# Mutating a minibinder against a Desulfobotulus phasin

The target was a phasin protein from Desulfobotulus.

Target sequence: MEPKIIAKQILDFQKTLLNNFYTTHAAVQDQGEKITRQILDPLPQVPQQTKDLVHNWITTVRQGQEKVKKFQDESLNRMERFIQETPQN

Starting binder: DDDDDDDEDLIEVLVLQILLFFNTVVLQTVGQFSFRGILGVIAKFPKNGESPEELERELRKVKKFGKKIMDRVIDALKALSKILKEIEKRRS

This is the structural model for those sequences.
Amino acid sequence: MEPKIIAKQILDFQKTLLNNFYTTHAAVQDQGEKITRQILDPLPQVPQQTKDLVHNWITTVRQGQEKVKKFQDESLNRMERFIQETPQN
Amino acid sequence: DDDDDDDEDLIEVLVLQILLFFNTVVLQTVGQFSFRGILGVIAKFPKNGESPEELERELRKVKKFGKKIMDRVIDALKALSKILKEIEKRRS
């Protein structure tokens, strides 16, 4: 089996694993946010400042994860080009 | 025929892919840990009679820890990008 073909197959497999990993964790995070809104927001004894702090942190985590995903997607595309441009034989 | 150099570069790229994957796992763990920490603090609030100030202090600890880990992941990704640039430069 050609090393270039093996590297491309491993890259495609890792792209699939990363996408599945991100999708699964995004779904868990969305569900956790929904539960937080259902439990935290109706509590009258919790100050609005505290509710805002929680929601701001949720937003910060989501934005950080999106930034990391963009970086990972760009890095995977660069690695794919590097593999495709590697001479064979 | 410089097949060994090309093969070594491909191996380095594959190692970078593995490190990228582990950084993704770490970041997703931080997200889940932050939600579990927040829910745990909220669940204690009405039961333990904690003041709003104490609740905020505990939530800020969870936020500080999560941000610390997220910043380390971002630094690792910057290092990986730098290594990839060096590999690409060899091919110039």
């Amino acid at each position: 089996m050609e090393p270039k073909i093996i590297a491309k197959q491993i890259l495609d497999f890792q792209k699939t694993l990363l996408n599945n990993f991100y999708t699964t964790h995004a779904a868990v995070q969305d569900q956790g946010e929904k539960i937080t809104r259902q439990i935290l927001d109706p509590l009258p004894q919790v100050p609005q400042q505290t509710k805002d702090l929680v929601h701001n942190w949720i937003t910060t985590v989501r934005q950080g994860q999106e930034k990391v995903k963009k970086f990972q997607d760009e890095s995977l595309n660069r690695m794919e080009r590097f593999i495709q441009e590697t001479p064979q034989n | 025929d410089d097949d060994d150099d090309d093969d070594e570069d491909l191996i380095e790229v594959l190692v970078l892919q593995i490190l990228l994957f582990f950084n993704t796992v770490v970041l997703q763990t931080v997200g889940q840990f932050s939600f579990r920490g927040i829910l745990g603090v909220i669940a204690k609030f009405p039961k333990n009679g904690e003041s709003p100030e104490e609740l905020e202090r505990e939530l800020r600890k969870v936020k500080k820890f999560g941000k610390k880990i997220m910043d380390r992941v971002i630094d690792a990704l910057k290092a990986l990008s730098k290594i990839l640039k060096e590999i690409e430069k060899r091919r110039s």

All structures and binding effects described here were inferred by computation rather than observed.

Round 1. Judged against the starting design, phenylalanine in place of Leu27 with leucine in place of Gln32 conferred improved predicted binding. On the binder's first helix, Phe27 kept the leucine's contacts with target Gln65 and Val68 and added Gly64, whose lack of a side chain probably leaves room for a ring. Gln32 had had no consistent partner, whereas Leu32 rested against target His25 and Val28. Either could have supplied the gain, and both entered the working design.

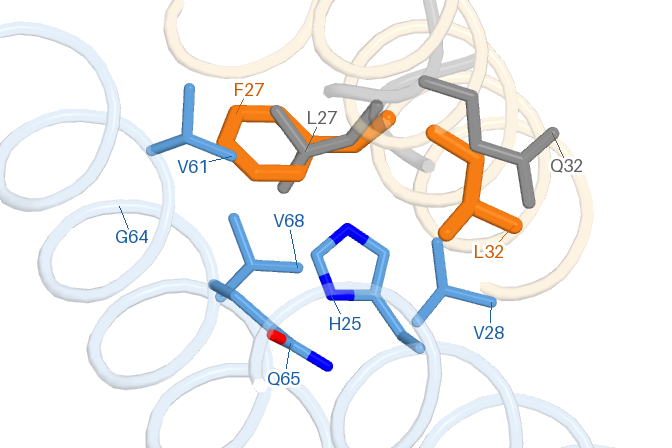
Phe27 and Leu32 (orange) in place of leucine and glutamine (gray), with target residues in blue, including His25, Val28, Gly64 and Val68. These views use one predicted model apiece and draw its polar contacts as dashes; the text goes by what most predictions agree on, which may be fewer bonds.

Round 2. When lysine was put in place of Leu14, predicted affinity fell sharply. The leucine had sat against target Ala7, Ile10 and Met79, and the variant could not be placed on the target with confidence. That nonpolar patch presumably offered nothing to compensate a buried charge. Leu14 stayed.

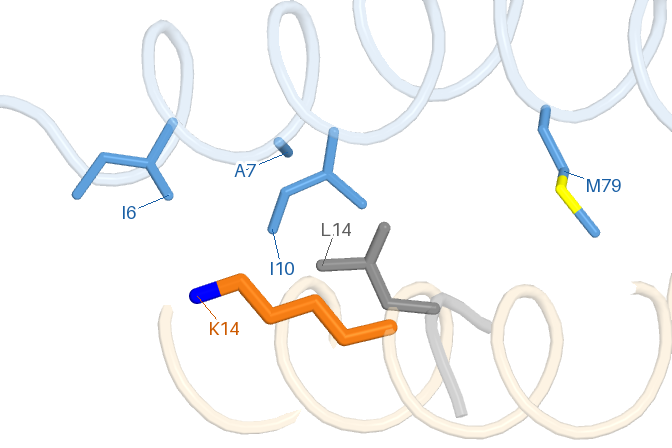
Lysine in place of Leu14, with target Ile6, Ala7, Ile10 and Met79.

Round 3. The variant with asparagine in place of Asp6 was predicted to bind about as tightly as the working design. Asp6 had touched Pro87 in the target's C-terminal tail. Asparagine also reached Thr86 and hydrogen-bonded to the Pro87 backbone, but a bond at this edge of the interface probably gains little over one to water. It was not kept.

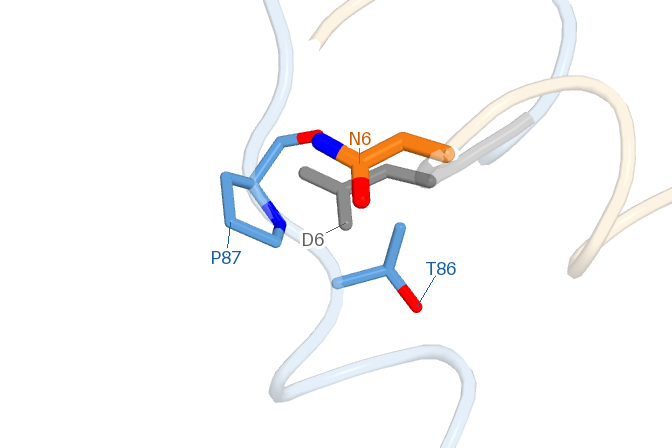
Asparagine in place of Asp6, with target Thr86 and Pro87.

Round 4. The computed verdict on histidine in place of Glu56 was beneficial. The glutamate, on the binder's second helix, had only grazed target Thr50 and Leu53. Histidine lay against both, reached Gln49 and formed a hydrogen bond to Thr50. A flat ring with polar nitrogens seems well suited to this partly polar, partly greasy surface. His56 joined the working design.

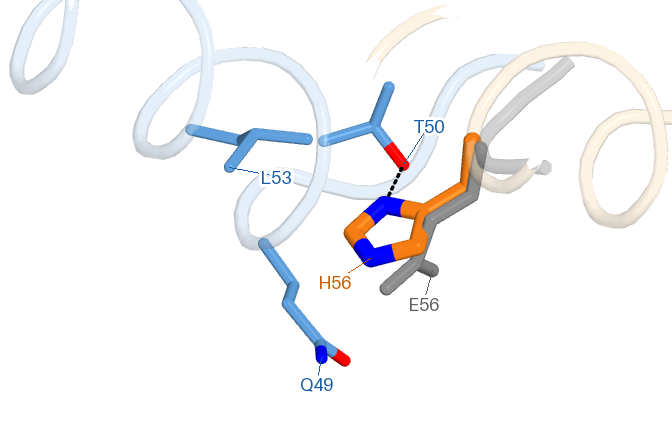
Histidine in place of Glu56, with target Gln49, Thr50 and Leu53.

Round 5. With serine in place of Phe45 and isoleucine in place of Leu84, the modelled interaction was badly undermined. Phe45 had covered target Leu43, Gln45 and Val46, while Leu84 had merely brushed Ser75. No reliable complex emerged for the variant. Losing the large ring is the likelier cause, though the two mutations were not separated. Both were discarded.

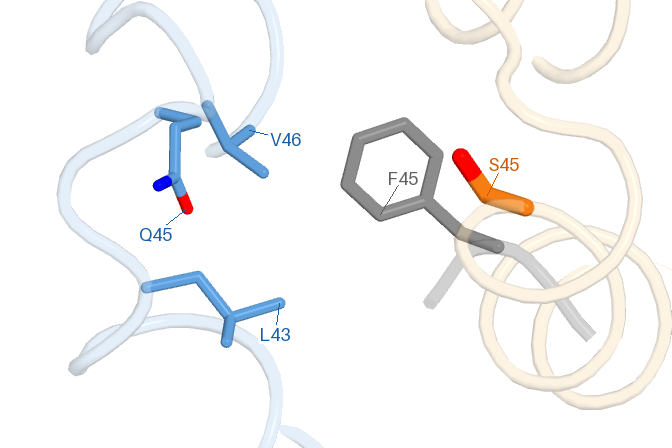
Serine in place of Phe45, with target Leu43, Gln45 and Val46.

Round 6. The binder bearing valine in place of Gln17, glutamate in place of His56, methionine in place of Ser81 and aspartate in place of Lys85 was predicted to engage the target about as tightly as the working design. Val17 traded hydrogen bonds to target Gln14, Gln72 and Ser75 for packing against Gln14 and Met79. Glu56 gave up Gln49 and Thr50, and Met81 found target Glu74. Asp85 turned a like-charge encounter with target Arg78 into a salt bridge. Since His56 had helped on its own, gains elsewhere may have offset its removal. The set was not adopted.

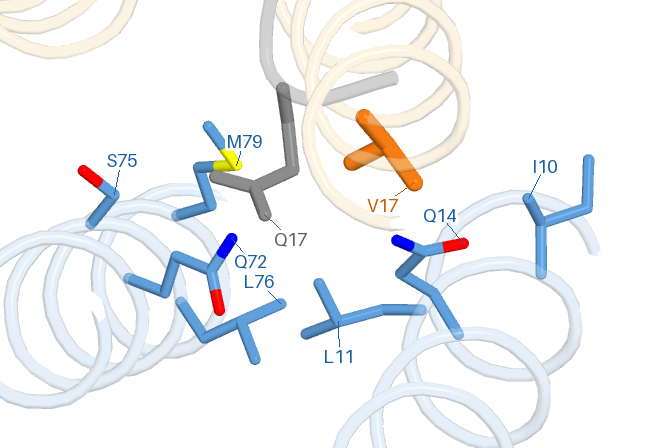
Valine in place of Gln17, with target residues including Gln14, Gln72, Ser75 and Met79.

Round 7. Relative to the working design, histidine in place of Val13 improved predicted binding. Both residues contacted target Met79 and Phe82, so the partners alone do not explain the gain, although a ring may fit a sulfur and an aromatic neighbor better than valine does. Further along, binder Gln28 gained a backbone hydrogen bond with target His25. His13 was carried forward.

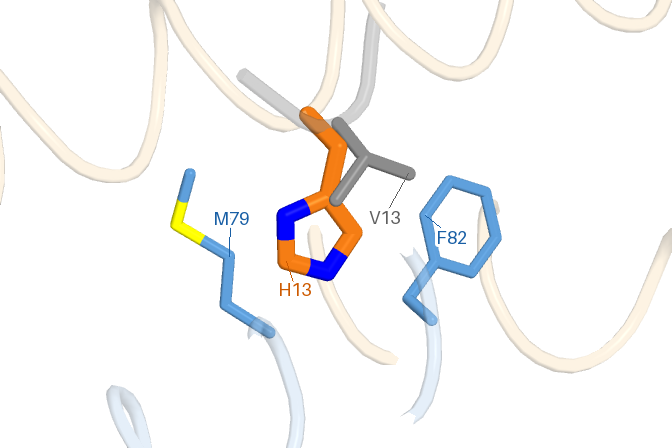
Histidine in place of Val13, with target Met79 and Phe82.

Round 8. When arginine went in place of Leu32 and glutamate in place of Lys63, predicted affinity dropped steeply. Arg32 lost the leucine's seat on target His25 and Val28 and only skimmed Phe21, Thr24 and His25. Glu63 kept the contact with target Trp57 and added Leu53. The lost packing points toward position 32, but an acid beside two hydrophobic residues may also have been costly. Neither was retained.

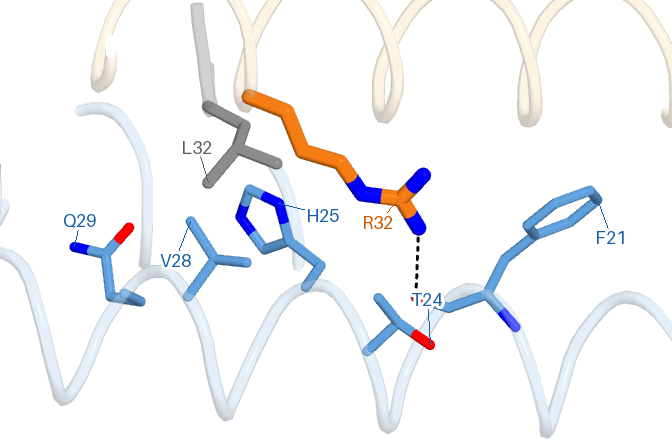
Arginine in place of Leu32, with target Phe21, Thr24, His25, Val28 and Gln29.

Round 9. The variant with isoleucine in place of Lys63 and aspartate in place of Lys85 bound more tightly than the working design in the prediction. Lys63 had touched only target Trp57, while isoleucine also reached Leu53, as glutamate had, but with a matching nonpolar side chain. Asp85 again replaced repulsion from target Arg78 with a salt bridge, and binder Ser81 gained a hydrogen bond to that arginine. Both mutations were kept, their separate contributions unknown.

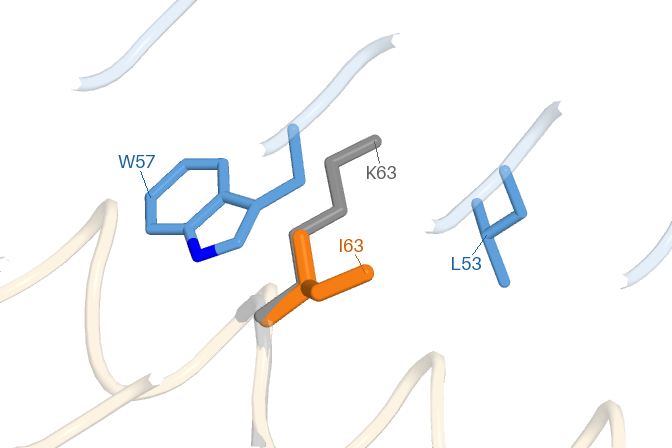
Isoleucine in place of Lys63, with target Leu53 and Trp57.

Round 10. Alanine in place of Asp6 was computed to be inconsequential. The aspartate had been touching target Thr86 and Pro87, and alanine held only Pro87. With acid, amide and methyl all faring alike, this position appeared to contribute little. Asp6 remained.

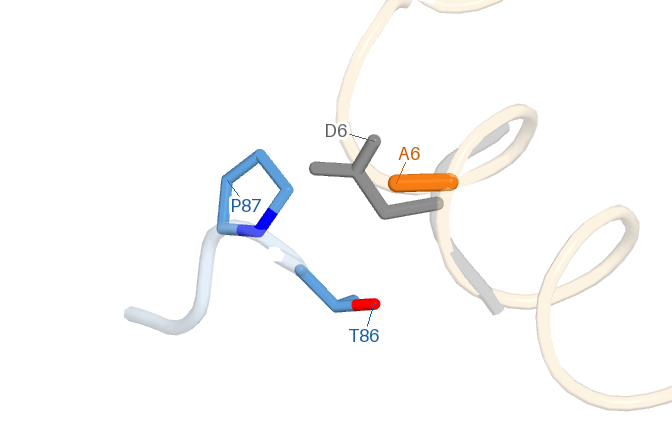
Alanine in place of Asp6, with target Thr86 and Pro87.

Round 11. With isoleucine in place of Asp3 and lysine in place of Leu10, the predicted interaction was greatly weakened. Position 3 gave up only a glancing contact with target Asn89. Leu10, however, had bridged the two ends of the target, touching Pro3, Lys4, Phe82, Ile83 and Thr86, and lysine retained only Pro3. A charge in that largely nonpolar junction, close to target Lys4, probably did most of the damage. The pair was dropped.

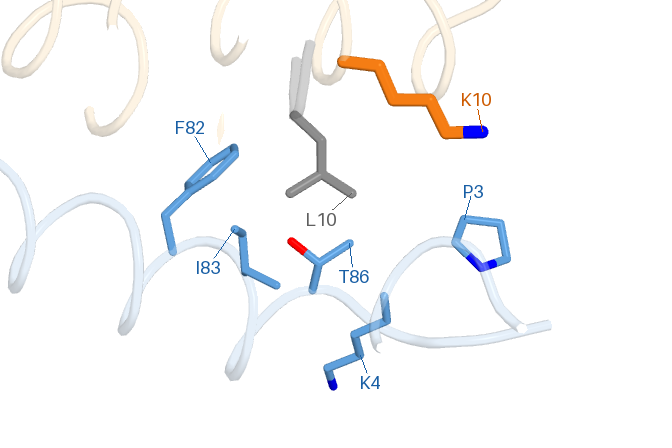
Lysine in place of Leu10, with target Pro3, Lys4, Phe82, Ile83 and Thr86.

Round 12. The binder bearing isoleucine in place of Leu39 was expected to engage the target about as tightly as the working design. The leucine had touched target Ile39, and its replacement added target Ile35 and Thr36. Two hydrophobic residues of equal size apparently served equally well, despite the additional neighbors. Leu39 stayed.

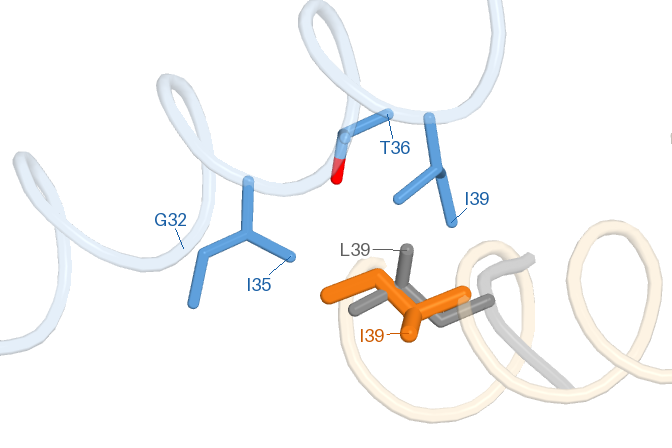
Isoleucine in place of Leu39, with target Gly32, Ile35, Thr36 and Ile39.

Round 13. Compared with the working design, arginine in place of Leu20 with methionine in place of Arg91 conferred much diminished predicted binding. Leu20 had nestled against target Phe71, Gln72 and Ser75, where arginine found no lasting partner. Met91 still touched target Phe82 but lost the hydrogen bonds to its backbone and to Thr86. The binder also shifted on the target, shedding contacts near its own N-terminus. Either mutation could have been responsible, and neither was kept.

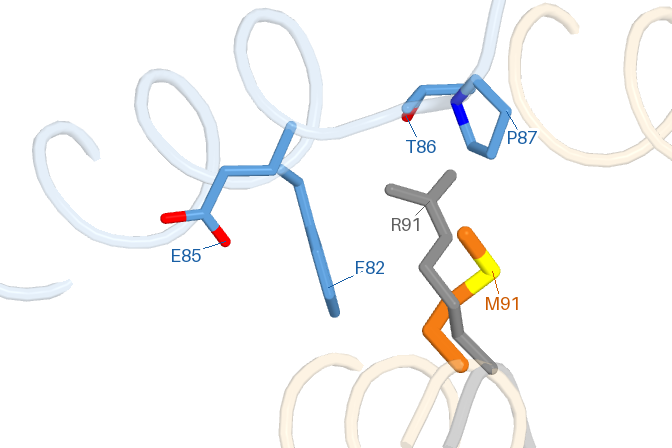
Methionine in place of Arg91, with target Phe82, Glu85, Thr86 and Pro87.

Round 14. When valine was put in place of both Gln17 and Leu20, asparagine in place of Gln28 and leucine in place of Ile42, predicted affinity rose. Val17 gave up hydrogen bonds to target Ser75 but still lay against it and Met79. Val20 kept target Gln72 and Ser75 while releasing Phe71. Asn28 lost target Tyr22 but made side-chain hydrogen bonds to His25 and Gln65, and Leu42 added target Ile39 to its contact with Leu40. Three shorter side chains may have let the helix settle more comfortably, though no single mutation can be credited. All four entered the working design.

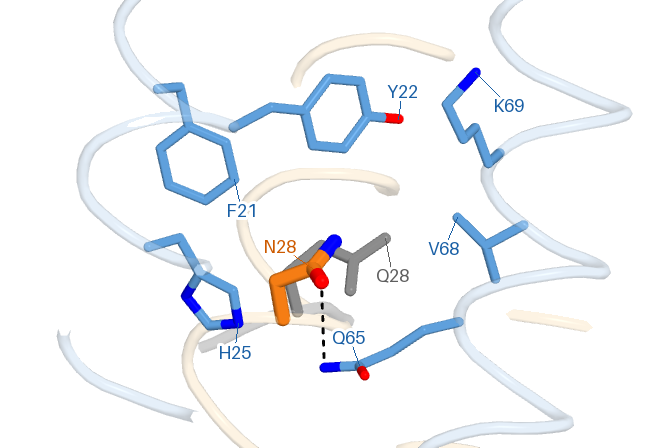
Asparagine in place of Gln28, with target residues including Phe21, Tyr22, His25 and Gln65.

Round 15. The variant with alanine in place of Thr24 was predicted to bind less tightly than the working design. The binder's threonine had fitted among target Tyr22, Val68 and Gln72 and hydrogen-bonded to Gln72. Alanine lost that bond and scarcely reached any of the three. The site seems to reward both the bulk and the hydroxyl of threonine, which was retained.

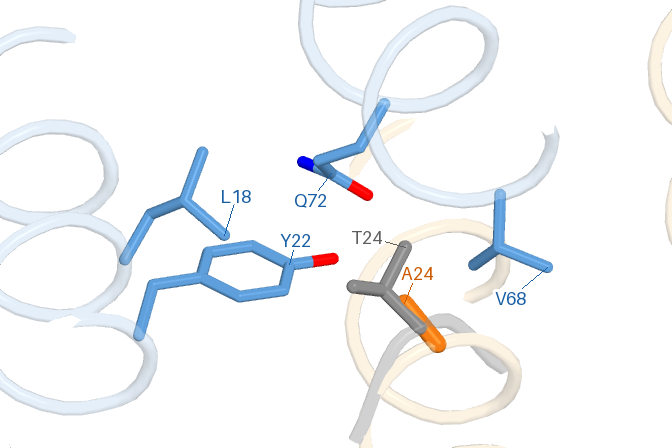
Alanine in place of Thr24, with target Leu18, Tyr22, Val68 and Gln72.

Round 16. The computed verdict on serine in place of Phe27, lysine in place of Met70 and tryptophan in place of both Leu84 and Arg91 was strongly detrimental. Ser27 lost target Gly64 and Gln65, keeping only Val68. Lys70 left target Trp57 and Val61 for Thr60, and Trp91 stayed on Phe82 but lost the hydrogen bond to Thr86. Trp84 gained target Met79 and a hydrogen bond to Ser75, but any benefit was presumably outweighed by the losses elsewhere. All four were discarded.

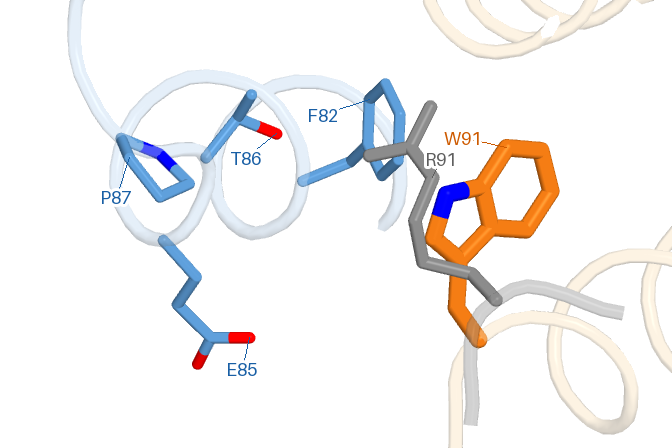
Tryptophan in place of Arg91, with target Phe82, Glu85, Thr86 and Pro87.

Round 17. With glutamate in place of Leu59, the modelled interaction was severely undermined. Leu59 had leaned on target Val54, and the variant yielded no trustworthy binding arrangement. A carboxylate would be costly to bury against valine, and it may also have disturbed the packing between the binder's own helices. Leu59 stayed.

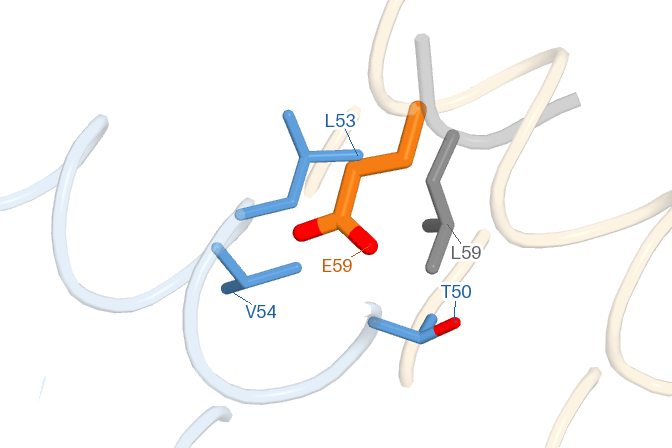
Glutamate in place of Leu59, laid onto the earlier design's pose, with target Thr50, Leu53 and Val54.

Round 18. The binder bearing phenylalanine in place of Ile11 and isoleucine in place of Val25 was predicted to engage the target about as tightly as the working design. Ile11 had lacked a regular partner, and the ring reached target Pro3 and Ile6. Ile25 touched target Phe21, just as valine had. The added contacts were perhaps too peripheral to matter, and the pair was not adopted.

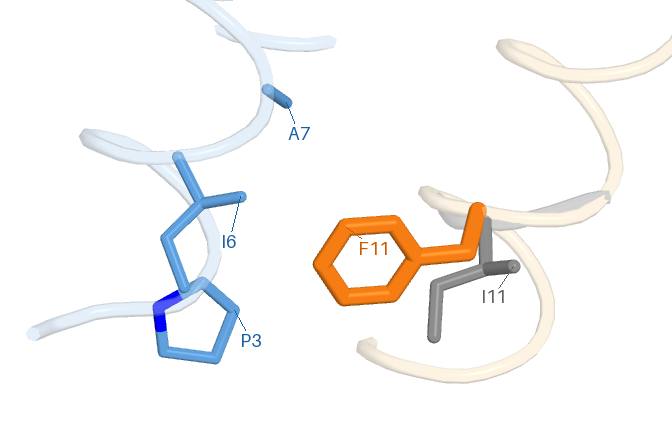
Phenylalanine in place of Ile11, with target Pro3, Ile6 and Ala7.

The best design overall was the one from round 14, which carried His13, Val17, Val20, Phe27, Asn28, Leu32, Leu42, His56, Ile63 and Asp85. Its interface was modelled with confidence, and it was predicted to bind far better than the starting design.

Final binder: DDDDDDDEDLIEHLVLVILVFFNTVVFNTVGLFSFRGILGVLAKFPKNGESPEELHRELRKVIKFGKKIMDRVIDALKALSKILDEIEKRRS

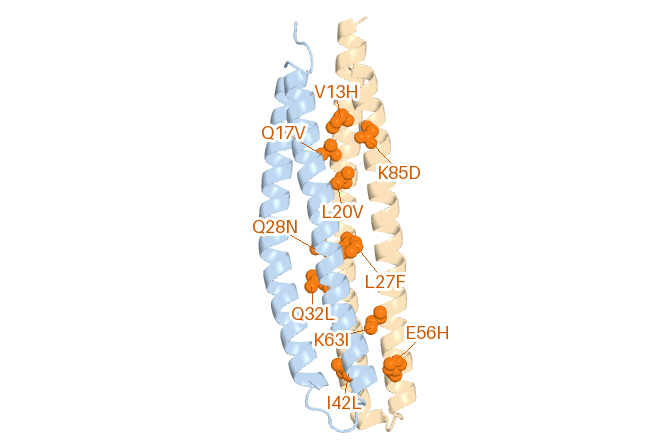
The final complex, with the target pale blue, the binder pale orange and side chains that differ from the start as orange spheres.

The predictions favor a long, mostly nonpolar face spread over both binder helices. The clearest hydrophobic anchors were binder Leu14, against target Ala7, Ile10 and Met79, and binder Leu59, against target Val54. Grouped mutations also supported leucine at binder positions 10 and 32, aromatic rings at 27 and 45, and nonpolar residues at 20, 63 and 70.

Polar side chains were favored where they fitted a specific partner: binder Thr24 at target Gln72, His56 at target Thr50, and His13 beside target Met79 and Phe82. With less certainty, the models also favor asparagine at 28 between target His25 and Gln65, an acid at 85 facing target Arg78, and arginine at 91 bonding to target Thr86.

Above all, the predictions argue against putting charges into the hydrophobic contacts or shrinking the side chains that fill them. Additional contacts at binder positions 6, 11 and 39 brought no predicted gain, so touching more of this target appears to matter less than matching its chemistry.